Biochemist: The target is a POTRA domain-containing protein from Comamonadaceae: MPKSCPEKKKYRVLLKRAALAIALIVGGWYFVTPTYDRSHYSPRRVYRLDYYEASWLQRLTHMDMRYPHVIRLYRVEPRTLLGTSDVVDLWINGQLYWYLNPPMNKVRVGRDVVFENIPPECADCPPLTDAEIMP

The starting nanobody, numbered sequentially along its chain, is: QVQLVESGGGLVQAGDSLRLSCAASGLTFSIDAMGWFRQAPGREREFVASIDSIGNTLYGTDSVKGRFAISRDNAKNTMYLQMNSLKPEDTAVYYCAAVSSDDGYYFYKYWGQGTQVTVSS

Predicted complex (target, then binder):
């Protein structure tokens, strides 16, 4: 099979190059993509916070942080992004507050993350209790 | 069942010092971080200070950092807040709180009942 020997070597080189390209693309994606950590729903599930560990790229510019995260606030239906935090350090700094009773109308995560001007979940519902504000 | 019990609150004059204590019981697990929060009526609960198991600290504001000092005795599972140069605006109920490693470092899961600190002018 003399014709297949050169073509077999050519296929192995092409496969190795393709595998390397895929590895670089996957590696690059991993380096720049924040990693999902967890979510928390508001007491009546109108809102949701999504927590992401900072990407490797983000970590390079925030090496002083022990637990760097990005926090995103969504309305659940229709799914709408309401806000995204900067990279923040949540190490001993992550207490969640659903201050949705007027006039506060905010969501706080630790010292460093505040989402302002967030409407109450329900206009005719009882005010949230202290246990609901701080789950 | 983890229980946190605050002590050391009271009525003092502006400029005075107070030391709050928070004793943790419920035993058989490590507490990674403990913290102090305070709340005056009708206001947000405010982060005051926290300390992890190896002694790293975080303070809520520059005013608090210059006047208050948090410390921890791991052998006694007790946290302290030394409050110096007290001002009337420090008047609040002070709550002890703790985080377990099983819940990550996002939430203070365990809370005390609170101790009243009142600073008169």
């Amino acid at each position: 099979m003399p014709k297949s020997c050169p073509e077999k070597k050519k296929y192995r080189v092409l496969l190795k190059r393709a595998a390397l390209a895929i590895a670089l693309i996957v590696g690059g994606w991993y380096f720049v993509t924040p990693t999902y950590d967890r979510s928390h729903y508001s007491p009546r599930r109108v809102y949701r916070l999504d927590y992401y560990e900072a990407s490797w790229l983000q970590r390079l510019t925030h090496m002083d942080m022990r637990y760097p995260h990005v926090i995103r606030l969504y309305r659940v239906e229709p799914r709408t992004l309401l806000g995204t935090s900067d990279v923040v350090d949540l190490w001993i700094n992550g207490q969640l507050y659903w201050y949705l009773n007027p006039p506060m109308n905010k969501v706080r995560v630790g010292r460093d993350v505040v989402f302002e001007n967030i409407p109450p979940e329900c206009a005719d519902c009882p005010p949230l209790t202290d246990a609901e504000i701080m789950p | 069942q983890v229980q946190l019990v605050e002590s050391g609150g009271g009525l003092v004059q502006a400029g005075d010092s107070l030391r709050l204590s928070c004793a943790a019981s419920g035993l058989t697990f490590s507490i990674d971080a403990m913290g102090w929060f305070r709340q005056a009526p009708g206001r947000e609960r405010e982060f005051v200070a926290s300390i992890d198991s190896i002694g790293n600290t975080l303070y809520g504001t520059d005013s608090v950092k210059g006047r208050f000092a948090i410390s921890r005795d791991n052998a006694k599972n007790t946290m302290y807040l030394q409050m110096n140069s007290l001002k009337p605006e420090d008047t609040a109920v002070y709550y002890c709180a703790a985080v377990s490693s099983d819940d990550g470092y996002y939430f203070y899961k365990y809370w005390g009942q609170g101790t009243q600190v009142t600073v008169s002018s």

Structural biologist: All structures and outcomes here are computed rather than measured, so real binding may differ.

Biochemist: What does F107S do in the binder's CDR3 loop?

Structural biologist: Predicted binding is improved, and this variant becomes the reference. Phenylalanine rests against target L96, whereas the small, polar serine only grazes target Q95. These contacts don't explain the gain.

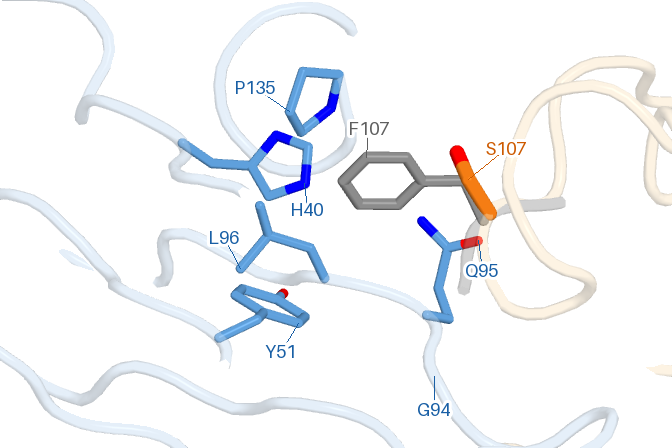
F107S near target Q95 and L96, with the old side chain gray, the new one orange and target residues blue. In every panel, a dashed line is a polar contact in that particular model; the text follows the consensus of the predictions, so the two can differ.

Biochemist: What about adding G104D+Y105P+Y108F?

Structural biologist: It is predicted to bind more tightly, so all three substitutions join the reference. Aspartate forms a salt bridge with target R38, which glycine hardly reaches. Proline keeps position 105's contact with target W91 and backbone hydrogen bond to I92, and adds packing on Y67. Binder F108 trades tyrosine's hydrogen bond to I92 for nonpolar packing there. Any of these could contribute.

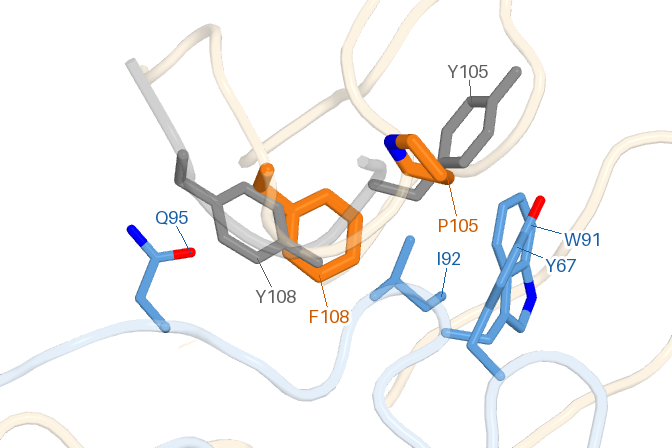
Y105P and Y108F with target Y67, W91, I92 and Q95.

Biochemist: How does S50R+D104T+F108I compare?

Structural biologist: It is strongly disfavored by the calculation, with no reliable placement on the target. Threonine removes the charge that pairs with target R38, and arginine in CDR2 might crowd target I92, but both are inferences.

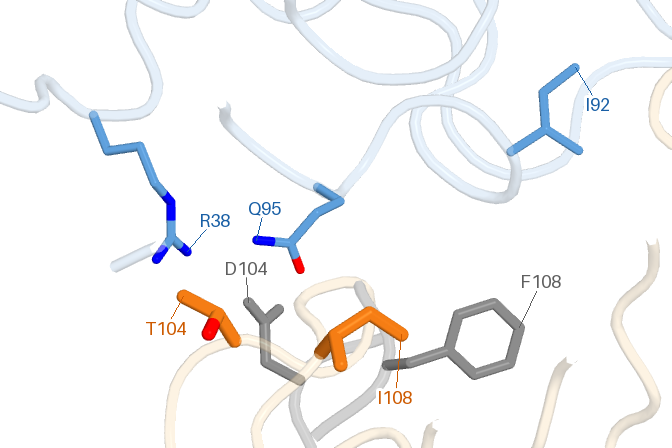
F108I and D104T with target R38, I92 and Q95.

Biochemist: And Y106R+S107N+F108P?

Structural biologist: Predicted binding is greatly reduced, and the pose is uncertain. In the reference, binder Y106 sits among target R38, Y67, H69 and L90, where arginine could be repelled by R38. Proline at 108 might also disturb the backbone hydrogen bond to target Q95.

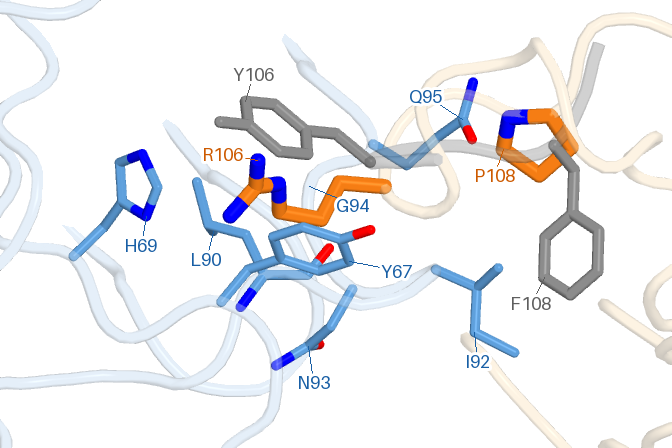
Y106R and F108P overlaid on the reference pose, with target Y67, H69, L90 and Q95.

Biochemist: What happens with D32E+Y106D+F108L?

Structural biologist: The modelled interaction gets much weaker. E32 in CDR1 gains a salt bridge to target R66, binder D106 gains one to R38, and leucine preserves position 108's contacts. However, position 106 loses its contacts with target D37 and H69, suggesting that extra charge pairs cannot replace the aromatic ring.

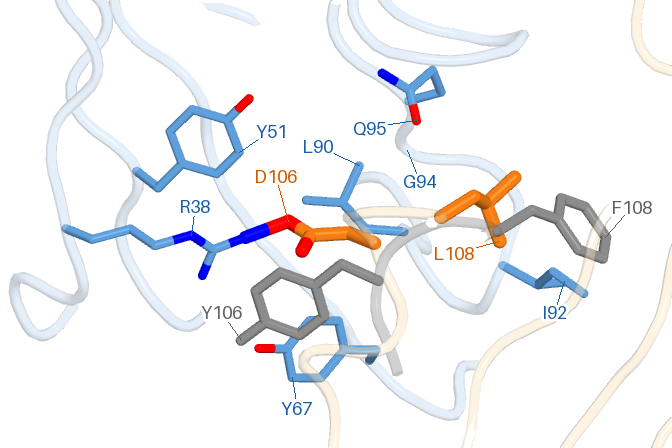
Y106D and F108L with target R38, Y67, L90 and I92.

Biochemist: How about D104E+P105S+F108Y?

Structural biologist: This is predicted to bind far worse, and no dependable pose emerges. Serine may loosen a loop that rigid proline holds against target Y67 and W91, though its effect cannot be separated from the longer acid or the added hydroxyl.

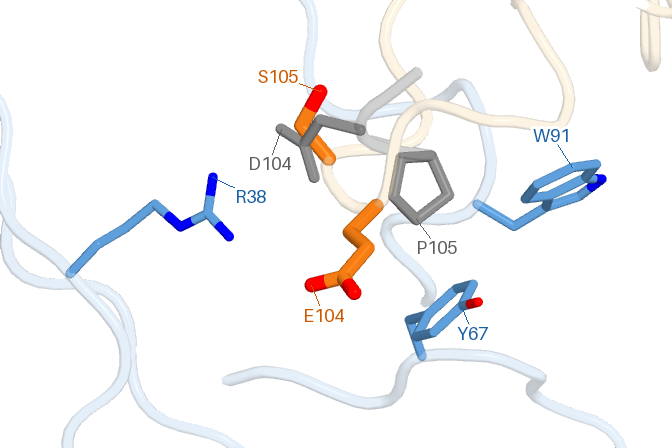
P105S and D104E overlaid on the reference pose, with target R38, Y67 and W91.

Biochemist: What does S107G+F108K give?

Structural biologist: Much weaker predicted binding, again without a trustworthy pose. Glycine removes the side chain touching target Q95 and adds flexibility, while lysine brings a charge to where phenylalanine meets the nonpolar target I92. Either could be costly.

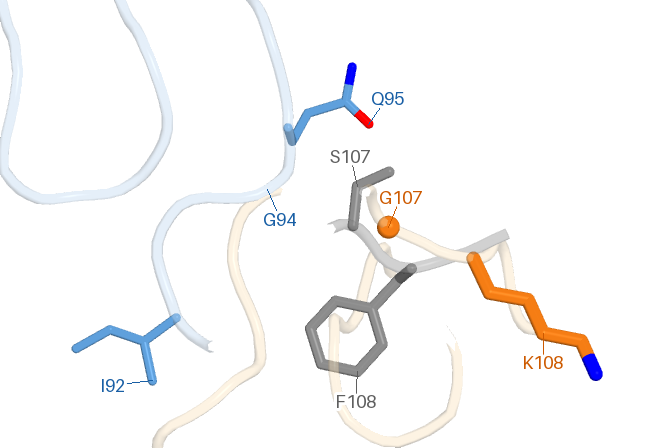
S107G and F108K with target I92, G94 and Q95.

Biochemist: And D104E+Y106G?

Structural biologist: It is predicted to bind more weakly. Glutamate keeps the salt bridge to target R38 and adds a hydrogen bond to H40. Glycine, though, gives up all of tyrosine's packing, and binder F108 loses its packing on target I92, so the missing ring is the likelier cause.

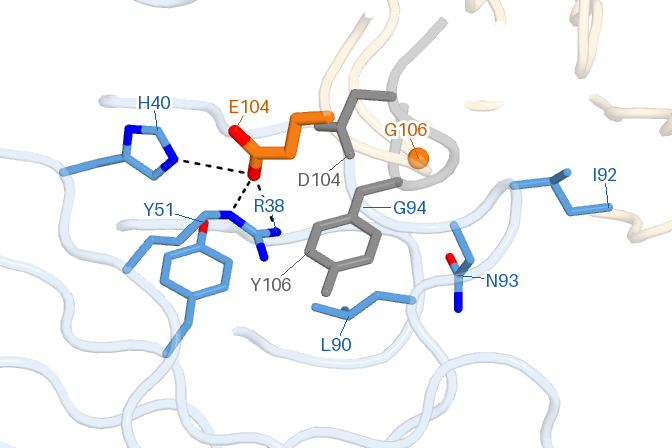
Y106G and D104E with target R38, H40, L90 and I92.

Biochemist: How does I54S+Y106F+F108Y fare?

Structural biologist: Predicted binding is reduced. Position 54 in CDR2 makes no lasting contact either way. Binder F106 keeps the ring's packing but lacks the hydrogen bonds to target D37 and H69, while the more polar Y108 no longer packs against target I92. This variant alone cannot tell those losses apart.

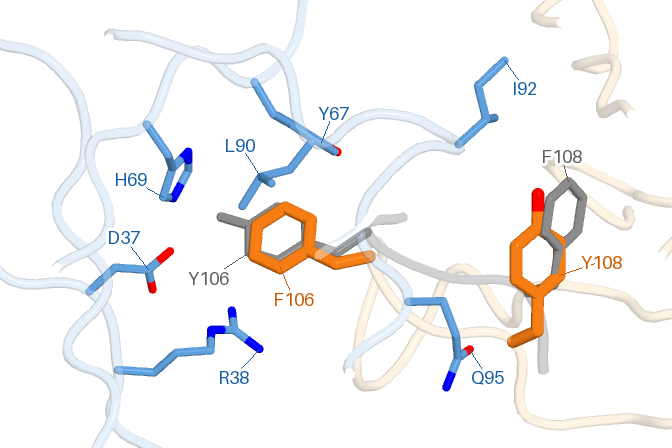
Y106F and F108Y with target D37, H69, I92 and Q95.

Biochemist: What about V99L alone?

Structural biologist: The calculation disfavors it. This CDR3 residue goes from brushing target I92 to brushing W91. In the binder's framework, E44 loses its salt bridge to target R108, and R45 its packing on Y97, so the larger side chain may act indirectly.

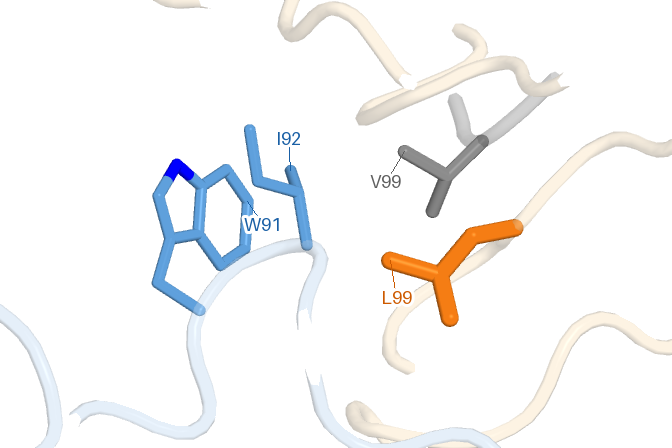
V99L with target W91 and I92.

Biochemist: What comes of D104H+S107Y+F108A?

Structural biologist: The modelled interaction gets far weaker. Histidine makes a hydrogen bond to target R38 in place of the salt bridge, and alanine is too short to pack on target I92. Tyrosine lies against target G94 and Q95, apparently without compensating.

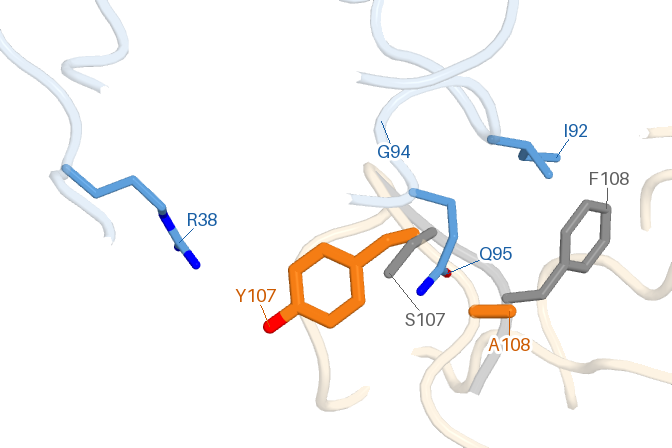
S107Y and F108A with target I92, G94 and Q95.

Biochemist: And D104V+Y106G?

Structural biologist: It is predicted to bind much worse. Valine touches target H40 instead of pairing with R38, and the ring at binder position 106 is gone. The drop exceeds that of D104E+Y106G, which suggests that a negative charge at 104 is valuable.

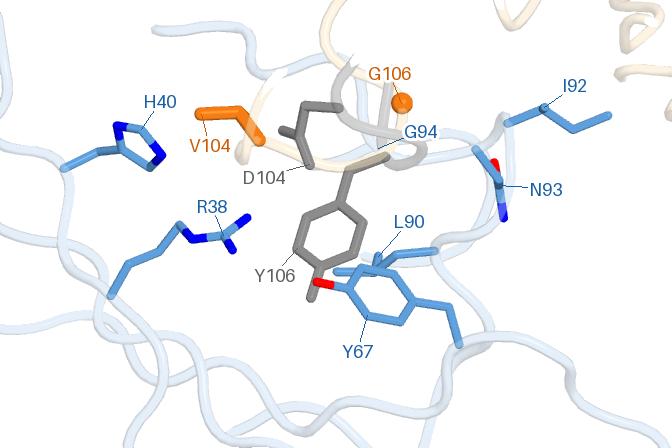
Y106G and D104V with target R38, H40, Y67 and L90.

Biochemist: What does Y106F+S107F do?

Structural biologist: The modelled interaction gets stronger, making this the new reference. Binder F106 still nestles among target R38, Y67, H69 and L90, so the hydroxyl's bonds to D37 and H69 appear dispensable. Binder F107 now lies on target Q95, rather than on L96 as at the start. The remodelled loop may suit a ring there, but neither substitution can take sole credit.

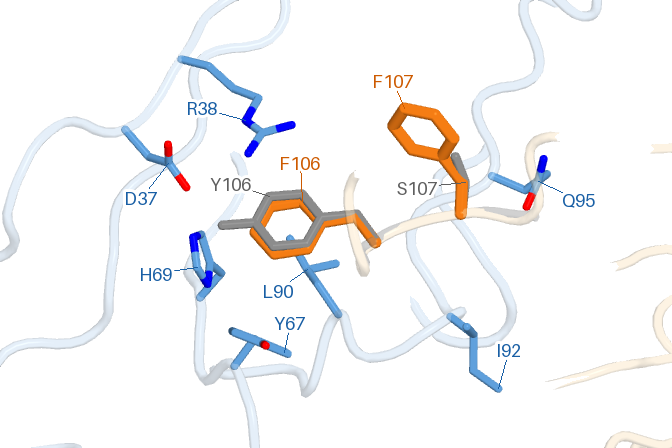
Y106F and S107F with target R38, Y67, H69, L90 and Q95.

Biochemist: From there, how does D52N+D104T do?

Structural biologist: It is predicted to bind worse. Asparagine in CDR2 loses only a marginal contact with target R66. Threonine hydrogen bonds to target R38 but cannot form aspartate's salt bridge, plausibly the greater loss.

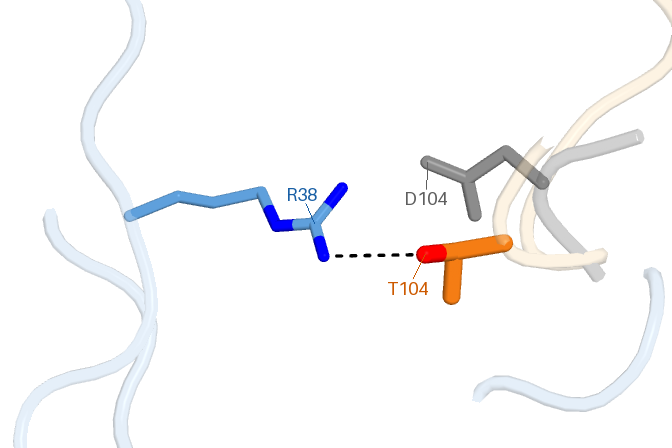
D104T with target R38.

Biochemist: What about L58N+D104G+P105Y?

Structural biologist: Predicted binding is sharply reduced. Asparagine in CDR2 hardly reaches target R111, which leucine packs against, and glycine abandons target R38. Tyrosine keeps the contact with target Y67 but loses W91 and the backbone bond to I92. All three may contribute.

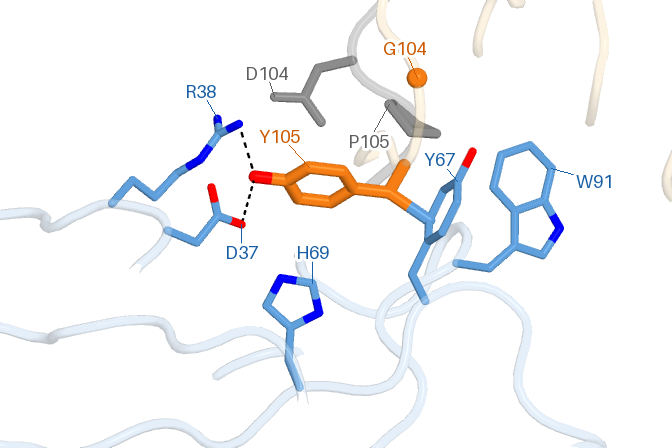
P105Y and D104G with target R38, Y67 and W91.

Biochemist: And F107L+F108W?

Structural biologist: That pair is disfavored by the calculation. Leucine still touches target Q95, and tryptophan keeps the packing on target I92 while adding a hydrogen bond to its backbone. Binder A33 loses its own contact with I92, perhaps because of the bulkier ring, but the contacts offer no clear explanation.

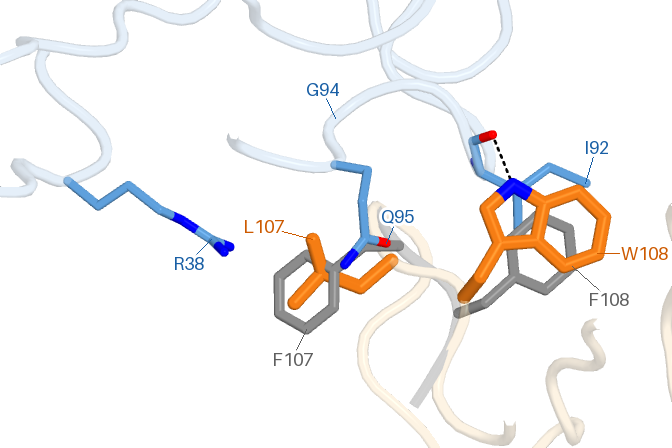
F108W and F107L with target I92, G94 and Q95.

Biochemist: How does P105D+F106E+F108Y compare?

Structural biologist: It is predicted to bind far more weakly. Aspartate contacts target H40 instead of Y67 and W91, glutamate retains only Y67 of the ring's partners, and binder D104 loses its salt bridge. Tyrosine again hydrogen bonds to target I92 instead of packing there. The added acids seem poorly suited to this largely aromatic and nonpolar patch.

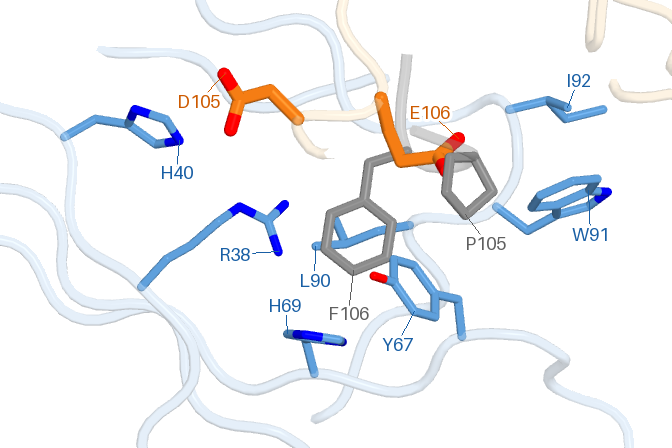
F106E and P105D with target R38, H40, Y67 and W91.

Biochemist: What happens with A33G+P105I+F107L?

Structural biologist: Predicted binding is greatly reduced, and the binder shifts on the target. Glycine in CDR1 scarcely meets target I92, isoleucine keeps only proline's contact with target Y67, and leucine lies on target L96 instead of Q95. Losing proline's constraint may help reshape the loop.

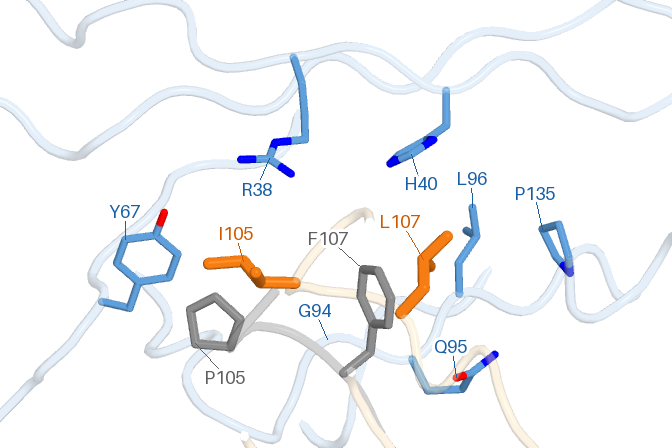
F107L and P105I with target Y67, Q95 and L96.

Biochemist: Which design comes out best overall?

Structural biologist: The reference carrying G104D+Y105P+Y106F+Y108F, with position 107 back at phenylalanine, is predicted to bind far better than the start: QVQLVESGGGLVQAGDSLRLSCAASGLTFSIDAMGWFRQAPGREREFVASIDSIGNTLYGTDSVKGRFAISRDNAKNTMYLQMNSLKPEDTAVYYCAAVSSDDDPFFFKYWGQGTQVTVSS

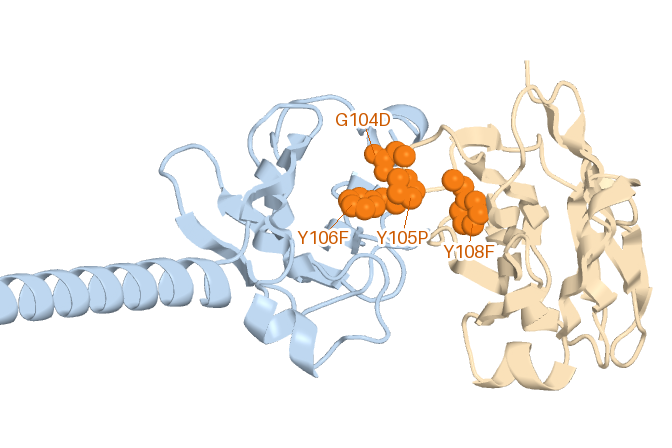
The final complex, with the target pale blue, the binder pale orange and side chains that differ from the start as orange spheres.

Biochemist: So what does this target want from a binder?

Structural biologist: The predictions favor a CDR3 with an acid at 104 for target R38, proline at 105 against target Y67 and W91, and an aromatic ring at 106 among target R38, Y67, H69 and L90. Phenylalanine at 108 suits target I92, while the preference at 107, beside target Q95, seems to depend on its neighbors. Backbone hydrogen bonds tie this stretch to the target loop from I92 to Q95. Around it, binder A33 meets target I92, E44 pairs with target K106 and R108, R45 lies on target Y97 and M134, and F47 and L58 touch target R111.

The calculation disfavors variants that neutralize binder position 104, replace P105, remove the ring at 106, exchange F108 or enlarge V99 to leucine. Most of those substitutions come in combinations, so their individual costs remain inferred.